Our target was a Big-1 domain-containing protein from Pseudomonadota, possibly just one domain of it: MAVNYAAALKTARMQAVADAIDAGSGPGTLEIATTGFASVLAILTLADPCGTVSGSVLTLDTTPAIEDSAANATGTAAVARIKDSNGNVIVNNLTVGTSATDIVLTSTSITTGQLVQVTSATFTHAT

The starting binder was a 126-residue nanobody: EVQLQASGGGLVQAGGSLRLSCAASGRTSDIYKDAWFRQAPGKEREFVTAIIVSSGFASYTDSVKGRFTISRDNAKNTVYLEMNSLKPEDTAVYYCATRDRFSVRGSSDPESYDYWGQGTQVTVSS

Structure prediction before any mutation:
């Protein structure tokens, strides 16, 4: 049997995640990388506040767009992480894909210099 | 339309303490984050610390961690900076700043802050 947390507590804990991302002087960043963070492909600036918590889900604000105007490297996007404005990793091992992943891109095939833009970004408190 | 009034600066010996205050007036209901910045002569304005109004979650630049503490009295719309173990390198004009709840993308610090106080001088003598 897994431990279950109260719904309001999950909401409060996800709000603390959002606050940690936002705590620095400015916005956090989303880093998109190949498997195992072997190569960082793109670094995208988040909004500040970064998003909205509803229920147990943090949804990042994509209006205005979360994007990198010129990708750092060529590769297949597989994982992502979120850092605060001081470079501290707050959320790690986010999944990346074209659907049904934490971070959704139009395509996971990224080429150096390419515009990389997030379609949606959501992640949920553990059960 | 937020006005910020910073105060509490002065001359202090190295190792001493000061407490800065920044009182906000006007349309304060939308304030999301308060910050302190500082600017030494001939240098760029730099981030010192910030606090999220709703949660009290705070962050600090590395050079002041363990020595400075930001706090906020939400009833008075006033943010404070407790400065301990002051060093000559802390000599600067200290500015308070606020930003609203709404997202602003693409801005770098300090440009992401909407309203600024006039500053208060802190001088630390050796």
């Amino acid at each position: 049997m897994a431990v279950n947390y109260a719904a309001a507590l999950k909401t409060a804990r996800m709000q603390a995640v959002a606050d940690a991302i936002d705590a620095g002087s400015g916005p956090g960043t989303l880093e998109i990388a190949t498997t195992g963070f072997a190569s960082v492909l793109a670094i995208l600036t988040l909004a500040d506040p970064c998003g909205t918590v509803s229920g147990s889900v943090l949804t990042l604000d994509t209006t205005p767009a979360i994007e990198d105007s010129a990708a750092n490297a060529t590769g297949t996007a597989a994982v992502a992480r979120i850092k605060d404005s001081n470079g501290n990793v707050i959320v790690n091992n986010l999944t990346v894909g074209t659907s049904a992943t934490d971070i959704v891109l139009t395509s996971t095939s990224i080429t150096t210099g390419q515009l990389v833009q997030v379609t949606s970004a959501t992640f949920t408190h553990a059960t | 339309e937020v006005q910020l009034q910073a105060s509490g600066g002065g001359l202090v010996q190295a190792g001493g303490s000061l407490r800065l205050s920044c009182a906000a007036s006007g349309r304060t209901s939308d304030i999301y984050k308060d910050a302190w910045f500082r600017q030494a002569p001939g240098k760029e304005r730099e981030f010192v610390t910030a606090i999220i109004v709703s949660s009290g979650f705070a962050s600090y630049t590395d050079s002041v961690k363990g020595r400075f503490t930001i706090s906020r009295d939400n009833a008075k719309n006033t943010v404070y900076l407790e400065m301990n173990s002051l060093k000559p390198e802390d000599t600067a004009v200290y500015y308070c700043a606020t930003r609203d709840r709404f997202s602003v993308r693409g801005s770098s610090d300090p440009e992401s802050y909407d309203y600024w106080g006039q500053g208060t001088q802190v001088t630390v003598s050796s």

On the target, the site took in a helical stretch from Gln15 to Ala23, the loop from Gly24 to Pro27, a second loop around Asp48 and Pro49, and Pro64. Numbering runs sequentially along each chain rather than following an antibody scheme. Every structure and outcome here was computed, and none was measured.

At the start, the binder's CDR1 faced two target aspartates: Tyr32 hydrogen-bonded to Asp22 and Asp48, and Lys33 formed a salt bridge with Asp48. In CDR2, Ile52 and Phe57 lay against the helix, while Ser55 hydrogen-bonded to its Asp19. From CDR3, Arg99 reached the target's Asp48 and Asp109 its Ser25. Each swap was made in the binder, and each mutant was compared with the best design so far, which I'll call the reference.

We began with S55L and R105Q, and predicted affinity fell. Ser55 in CDR2 had hydrogen-bonded to the target's Asp19, whereas Arg105 in CDR3 had only grazed Leu46, Ala47 and Pro64. The mutant could not be placed reliably on the target. Leucine has no hydroxyl to offer a carboxylate, which may explain the drop, though the swaps were not tested separately.

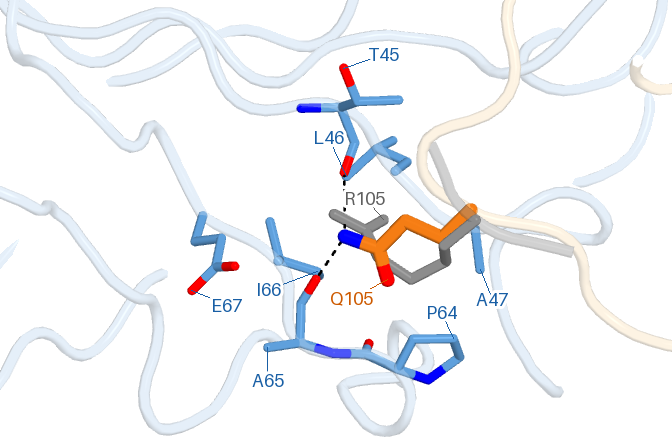
R105Q is shown near the target's Leu46, Ala47 and Pro64, with the old side chain gray, the new one orange and target residues blue. Dashes in these pictures mark polar contacts in a single prediction; the discussion ignores those that don't recur across predictions.

With V104T and Y113K, both in CDR3, the mutant was expected to be a stronger binder. Val104 had just brushed the target's Asp48; threonine, similar in size but polar, made light contact with Ala47, Asp48, Asp61, Thr63 and Pro64. Lys113 gave up the tyrosine's faint contact with Gly24 and Ser25, and the binder's Tyr32 lost its hydrogen bond to Asp48. A hydroxyl may suit these acidic surroundings, but such small changes don't clearly explain the gain. Both swaps went into the reference.

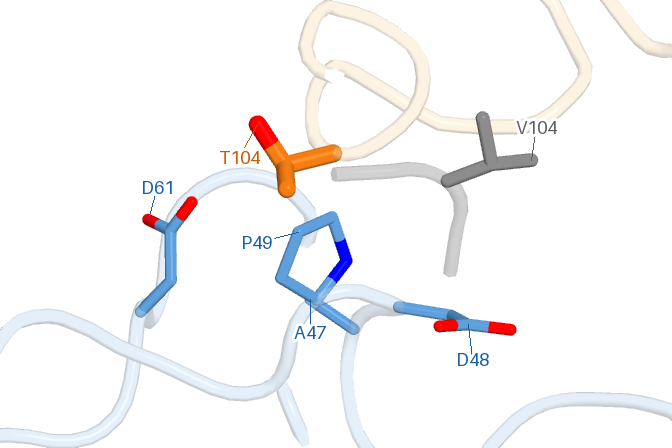
V104T is shown by the target's Ala47, Asp48, Pro49 and Asp61, with the old binder laid onto the new pose.

Next came I52Y with T104R, and predicted affinity fell sharply. Ile52 had rested against Asp19, Asp22 and Ala23 of the target helix, and Thr104 had sat lightly by the Asp48 loop. No dependable binding position emerged. Both replacements were much larger, so crowding at either spot was plausible.

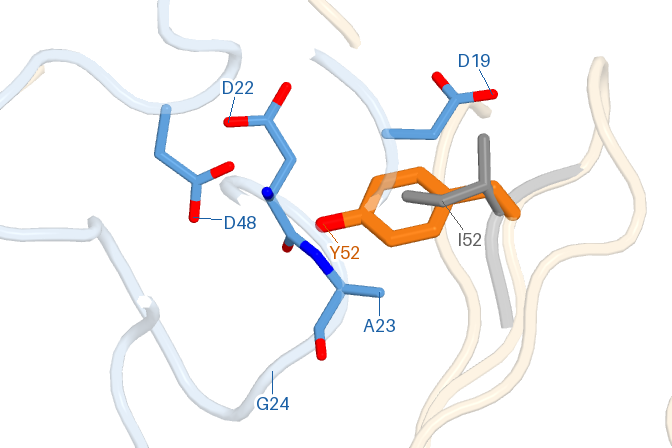
I52Y is shown by the target's Asp19, Asp22 and Ala23, with the mutant laid onto the earlier pose.

The pair S55Y and S103D was expected to reduce affinity greatly. Ser55 had bonded to the target's Asp19, and Ser103 in CDR3 had skimmed Asp48; the mutant's placement was too uncertain to read new contacts. Tyrosine keeps a hydroxyl but holds it much farther from the backbone, and the new aspartate put negative charge near an acidic residue. Either could have hurt.

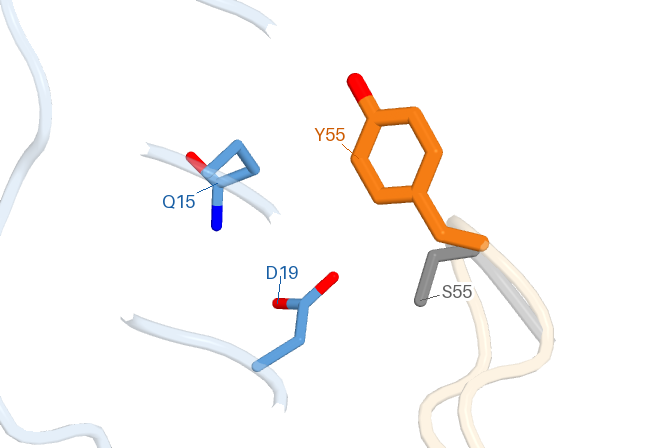
S55Y is shown near the target's Gln15 and Asp19, with the mutant laid onto the earlier pose.

For F57Y with D114Q, predicted affinity rose. Tyr57 covered the same target residues as the phenylalanine, Asp19, Ala20 and Ala23, so the ring still lay along the helix. In CDR3, Asp114 had made no lasting contact, while glutamine just reached the target's Ser25. The binder's Tyr32 also regained its hydrogen bond to Asp48. Shedding a negative charge may have helped against this acidic site, although neither swap can take the credit alone. This mutant became the reference.

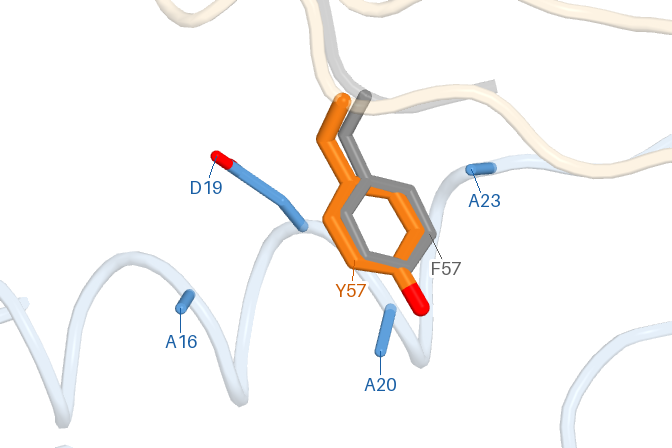
F57Y is shown beside the target's Ala16, Asp19, Ala20 and Ala23.

R105K and Q114H together left predicted affinity about level. In this reference, Arg105 lay against the target's Ala47 and Pro64 and formed a salt bridge with Asp61. Lysine kept the charge but lost the bridge, only brushing Thr63 and Pro64, and His114 had no persistent contact. Meanwhile the binder's Arg99 gained a hydrogen bond to the Asp48 backbone, perhaps offsetting the loss. Neither swap was kept.

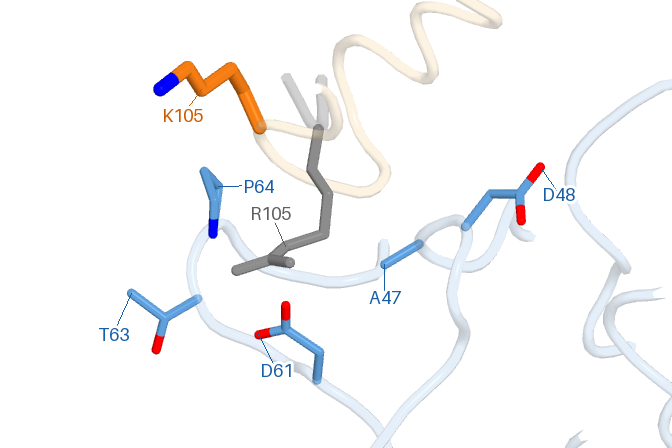
R105K is shown near the target's Ala47, Asp61, Thr63 and Pro64.

The mutant carrying I52P and R101P was expected to be a much weaker binder. Ile52 had leaned on the target helix, and Arg101 in CDR3 had lightly touched Pro49. The model found no convincing arrangement for the complex. Proline restricts the backbone and removes its amide hydrogen, so either loop may have been distorted.

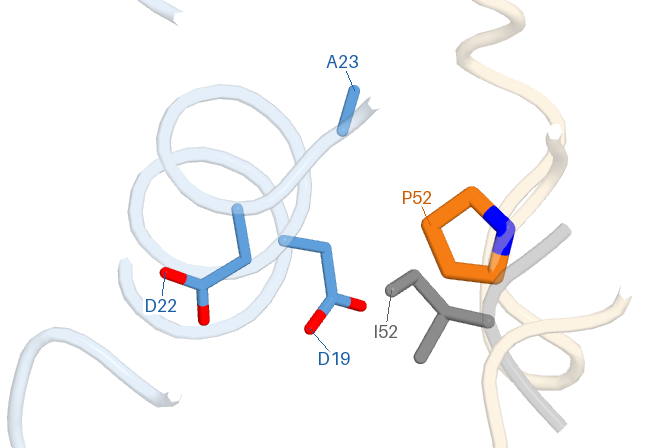
I52P is shown beside the target's Asp19, Asp22 and Ala23.

Then came Y57N with S103G, and predicted affinity dropped steeply. Tyr57 had spread across the target's Asp19, Ala20 and Ala23, while Ser103 had no regular partner. The mutant's position was unresolved. A short, polar asparagine would make a poor cover for alanine methyl groups, though glycine could also have loosened CDR3.

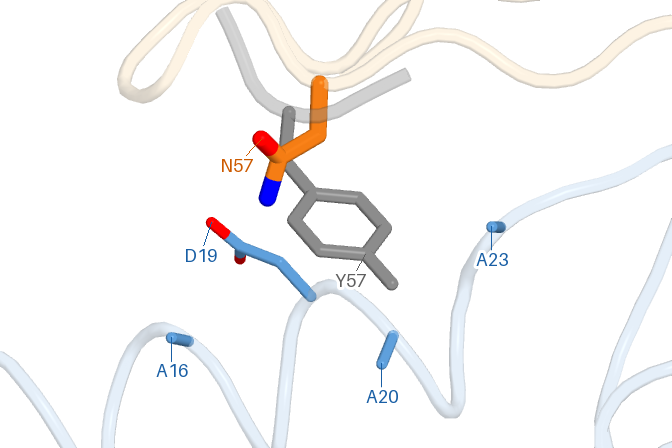
Y57N is shown beside the target's Ala16, Asp19, Ala20 and Ala23.

Combining S55I and G106N was expected to reduce affinity substantially. Gly106 in CDR3 had only skirted the target's Pro64, and Ser55 had held its hydrogen bond to Asp19. No trustworthy complex was obtained. Leucine, tyrosine and isoleucine at 55 had now each accompanied a loss, suggesting a need for something small and polar, although each came with another swap.

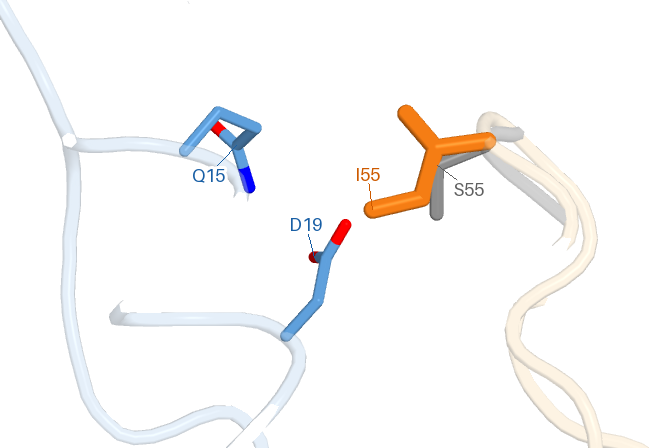
S55I is shown near the target's Gln15 and Asp19, with the mutant laid onto the earlier pose.

With K33Y and Y57T, predicted affinity fell a long way. Lys33 had paired its charge with the target's Asp48 and hydrogen-bonded to the backbone at Asp22 and Gly24, a combination that neutral tyrosine cannot reproduce. Threonine at 57 also removed the ring from the helix. The mutant could not be positioned with confidence, and the blame could not be divided.

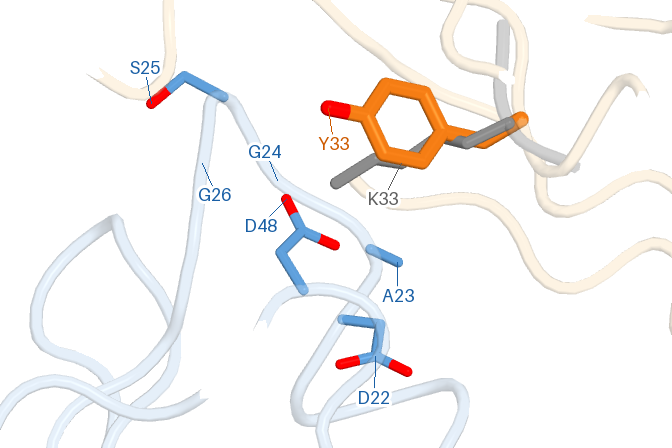
K33Y is shown near the target's Asp22, Gly24 and Asp48, with the mutant laid onto the earlier pose.

Y32Q with S103G gave a mutant expected to be a far weaker binder. Tyr32 had hydrogen-bonded to the target's Asp22 and Asp48 and nestled against Asp22 and Pro49. Glutamine kept only the Pro49 contact, and Gly103 added just a light touch on Asp48 and Pro49. I would infer that the rigid ring held its hydroxyl where both carboxylates could use it, though the glycine may have contributed to the loss.

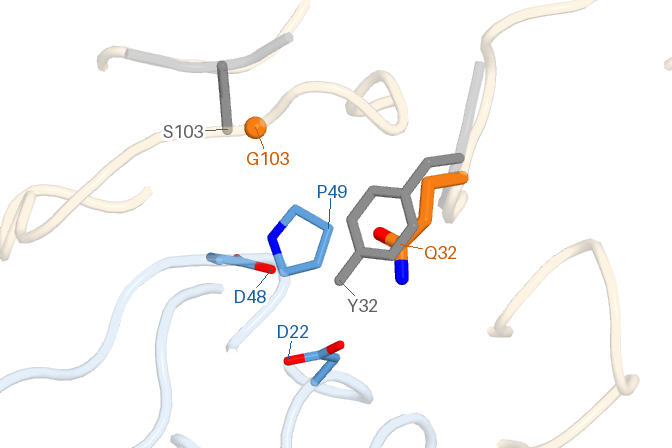
Y32Q and S103G are shown with the target's Asp22, Asp48 and Pro49.

When Y57T was paired with G106F, predicted affinity fell heavily. Threonine still met the target's Asp19 but no longer covered Ala20 or Ala23. Phe106 lost the glycine's slight contact with Pro64 and found no stable replacement. The uncovered alanines fitted the idea that position 57 needed a broad ring, while a ring at 106 offered the interface nothing.

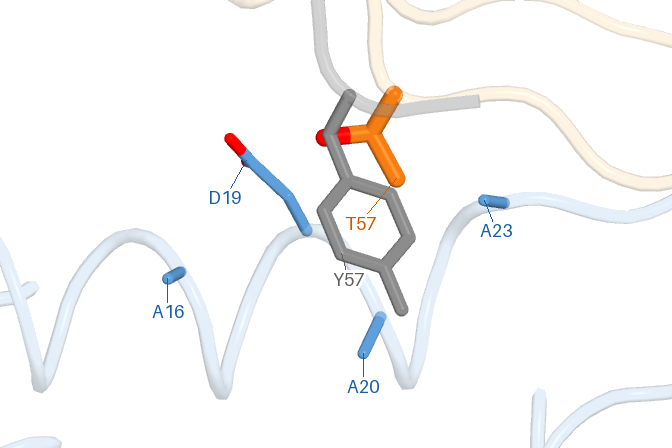
Y57T is shown beside the target's Ala16, Asp19, Ala20 and Ala23.

F102S and K113Y, the latter restoring the original tyrosine, were together expected to enhance affinity. Neither CDR3 position held a consistent target contact before or after, but the binder shifted on the target. Its Ser54 gained a hydrogen bond to Asp19, Ser55 settled against that same residue, and Ser59 met Gly24. In exchange, Tyr32 stopped resting against Asp22, Lys33 lost its bond to the Gly24 backbone, and framework Phe37 left Ser25. The effect was presumably indirect, perhaps through the shape of CDR3. Both swaps were carried into the new reference.

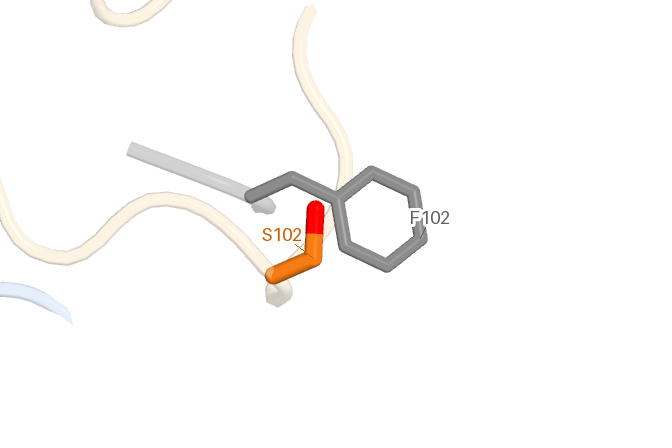
F102S is shown with no target residue close enough to be drawn.

The combination of I52P and R105Q was expected to be a much weaker binder. Ile52 had still rested on the target's Asp19, Asp22 and Ala23, whereas Arg105 now only grazed Asp48. No reliable placement was found. Proline at 52 had accompanied a large loss with different partners, which pointed toward the isoleucine, although R105Q had also appeared in an earlier loss.

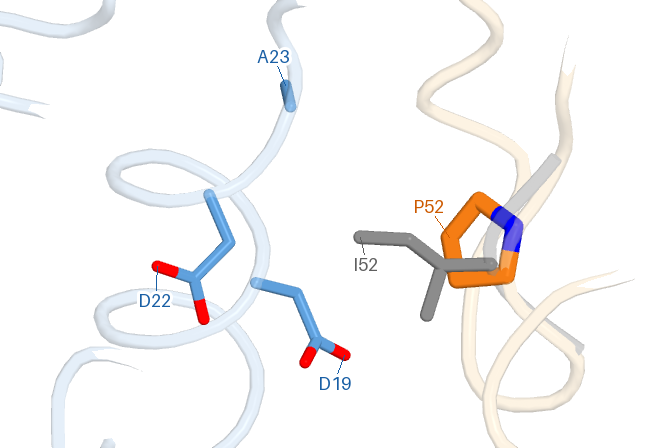
I52P is shown next to the target's Asp19, Asp22 and Ala23.

For Y57Q with G106H, predicted affinity fell markedly. Glutamine only skimmed the helix where tyrosine had lain firmly. Gly106 had been close to the target's Ser25, Gly26, Pro27 and Asp48; histidine brushed Pro27 alone. The binder moved, losing Ser55's hydrogen bond to Asp19, Thr104's contact with Ala47 and Ser107's backbone bond to Ser25. Losing the ring, adding bulk at 106, or both may have unseated it.

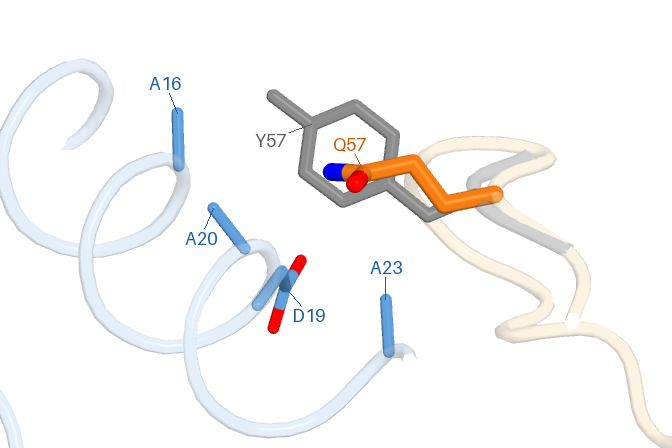
Y57Q is shown beside the target's Ala16, Asp19, Ala20 and Ala23.

Together, Y32N and I52Y were expected to reduce affinity severely. Tyr32 had linked the target's Asp22 and Asp48, and Ile52 had fitted against the helix. The mutant's binding position remained uncertain. Asparagine was probably too short to make the same link, and tyrosine at 52 may again have been too bulky.

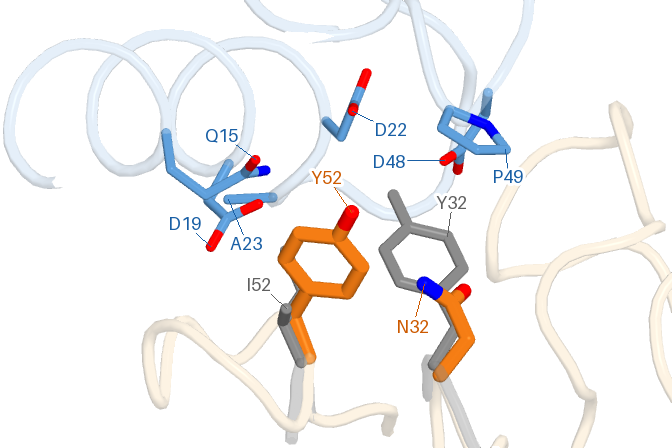
I52Y and Y32N are shown near the target's Asp19, Asp22, Asp48 and Pro49, with the mutant laid onto the earlier pose.

The best design overall carried F57Y, F102S, V104T and D114Q, with position 113 back at tyrosine. It was expected to be a far stronger binder than the start, and its modelled interface was moderately confident.

Its sequence was: EVQLQASGGGLVQAGGSLRLSCAASGRTSDIYKDAWFRQAPGKEREFVTAIIVSSGYASYTDSVKGRFTISRDNAKNTVYLEMNSLKPEDTAVYYCATRDRSSTRGSSDPESYQYWGQGTQVTVSS

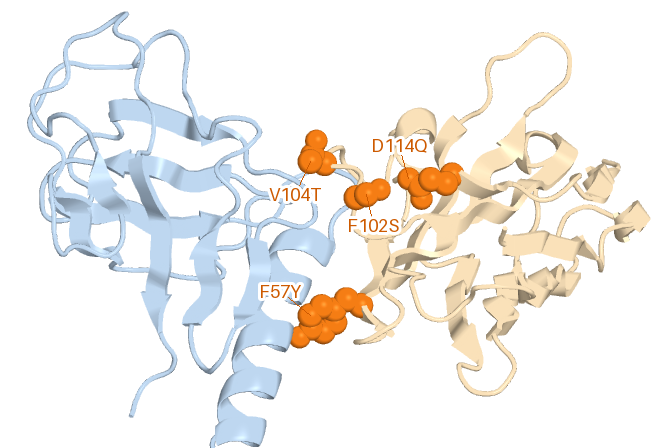
The final complex is shown with the target pale blue, the binder pale orange and the side chains that differ from the start as orange spheres.

So what did this target want? The predictions favored a binder that met its aspartates with hydroxyls and positive charges. Binder Tyr32 linked target Asp22 and Asp48, Lys33 and Arg99 formed salt bridges with Asp48, and Arg101 formed one with Asp19, which also accepted hydrogen bonds from the small Ser54 and Ser55. Against the target helix, they favored a compact hydrophobic isoleucine at 52 and an aromatic ring at 57. In CDR3, Thr104 bonded through its backbone to the target's Asp48, and Ser107 and Ser108 did likewise with Ser25.

Since swaps always came in pairs, the cautions are inferences. The predictions argued against replacing Tyr32 or Lys33, against proline or tyrosine at 52, larger residues at 55 or 106, and non-aromatic residues at 57. They favored preserving that CDR1 and CDR2 core, with tyrosine an acceptable ring at 57, while making modest changes in CDR3.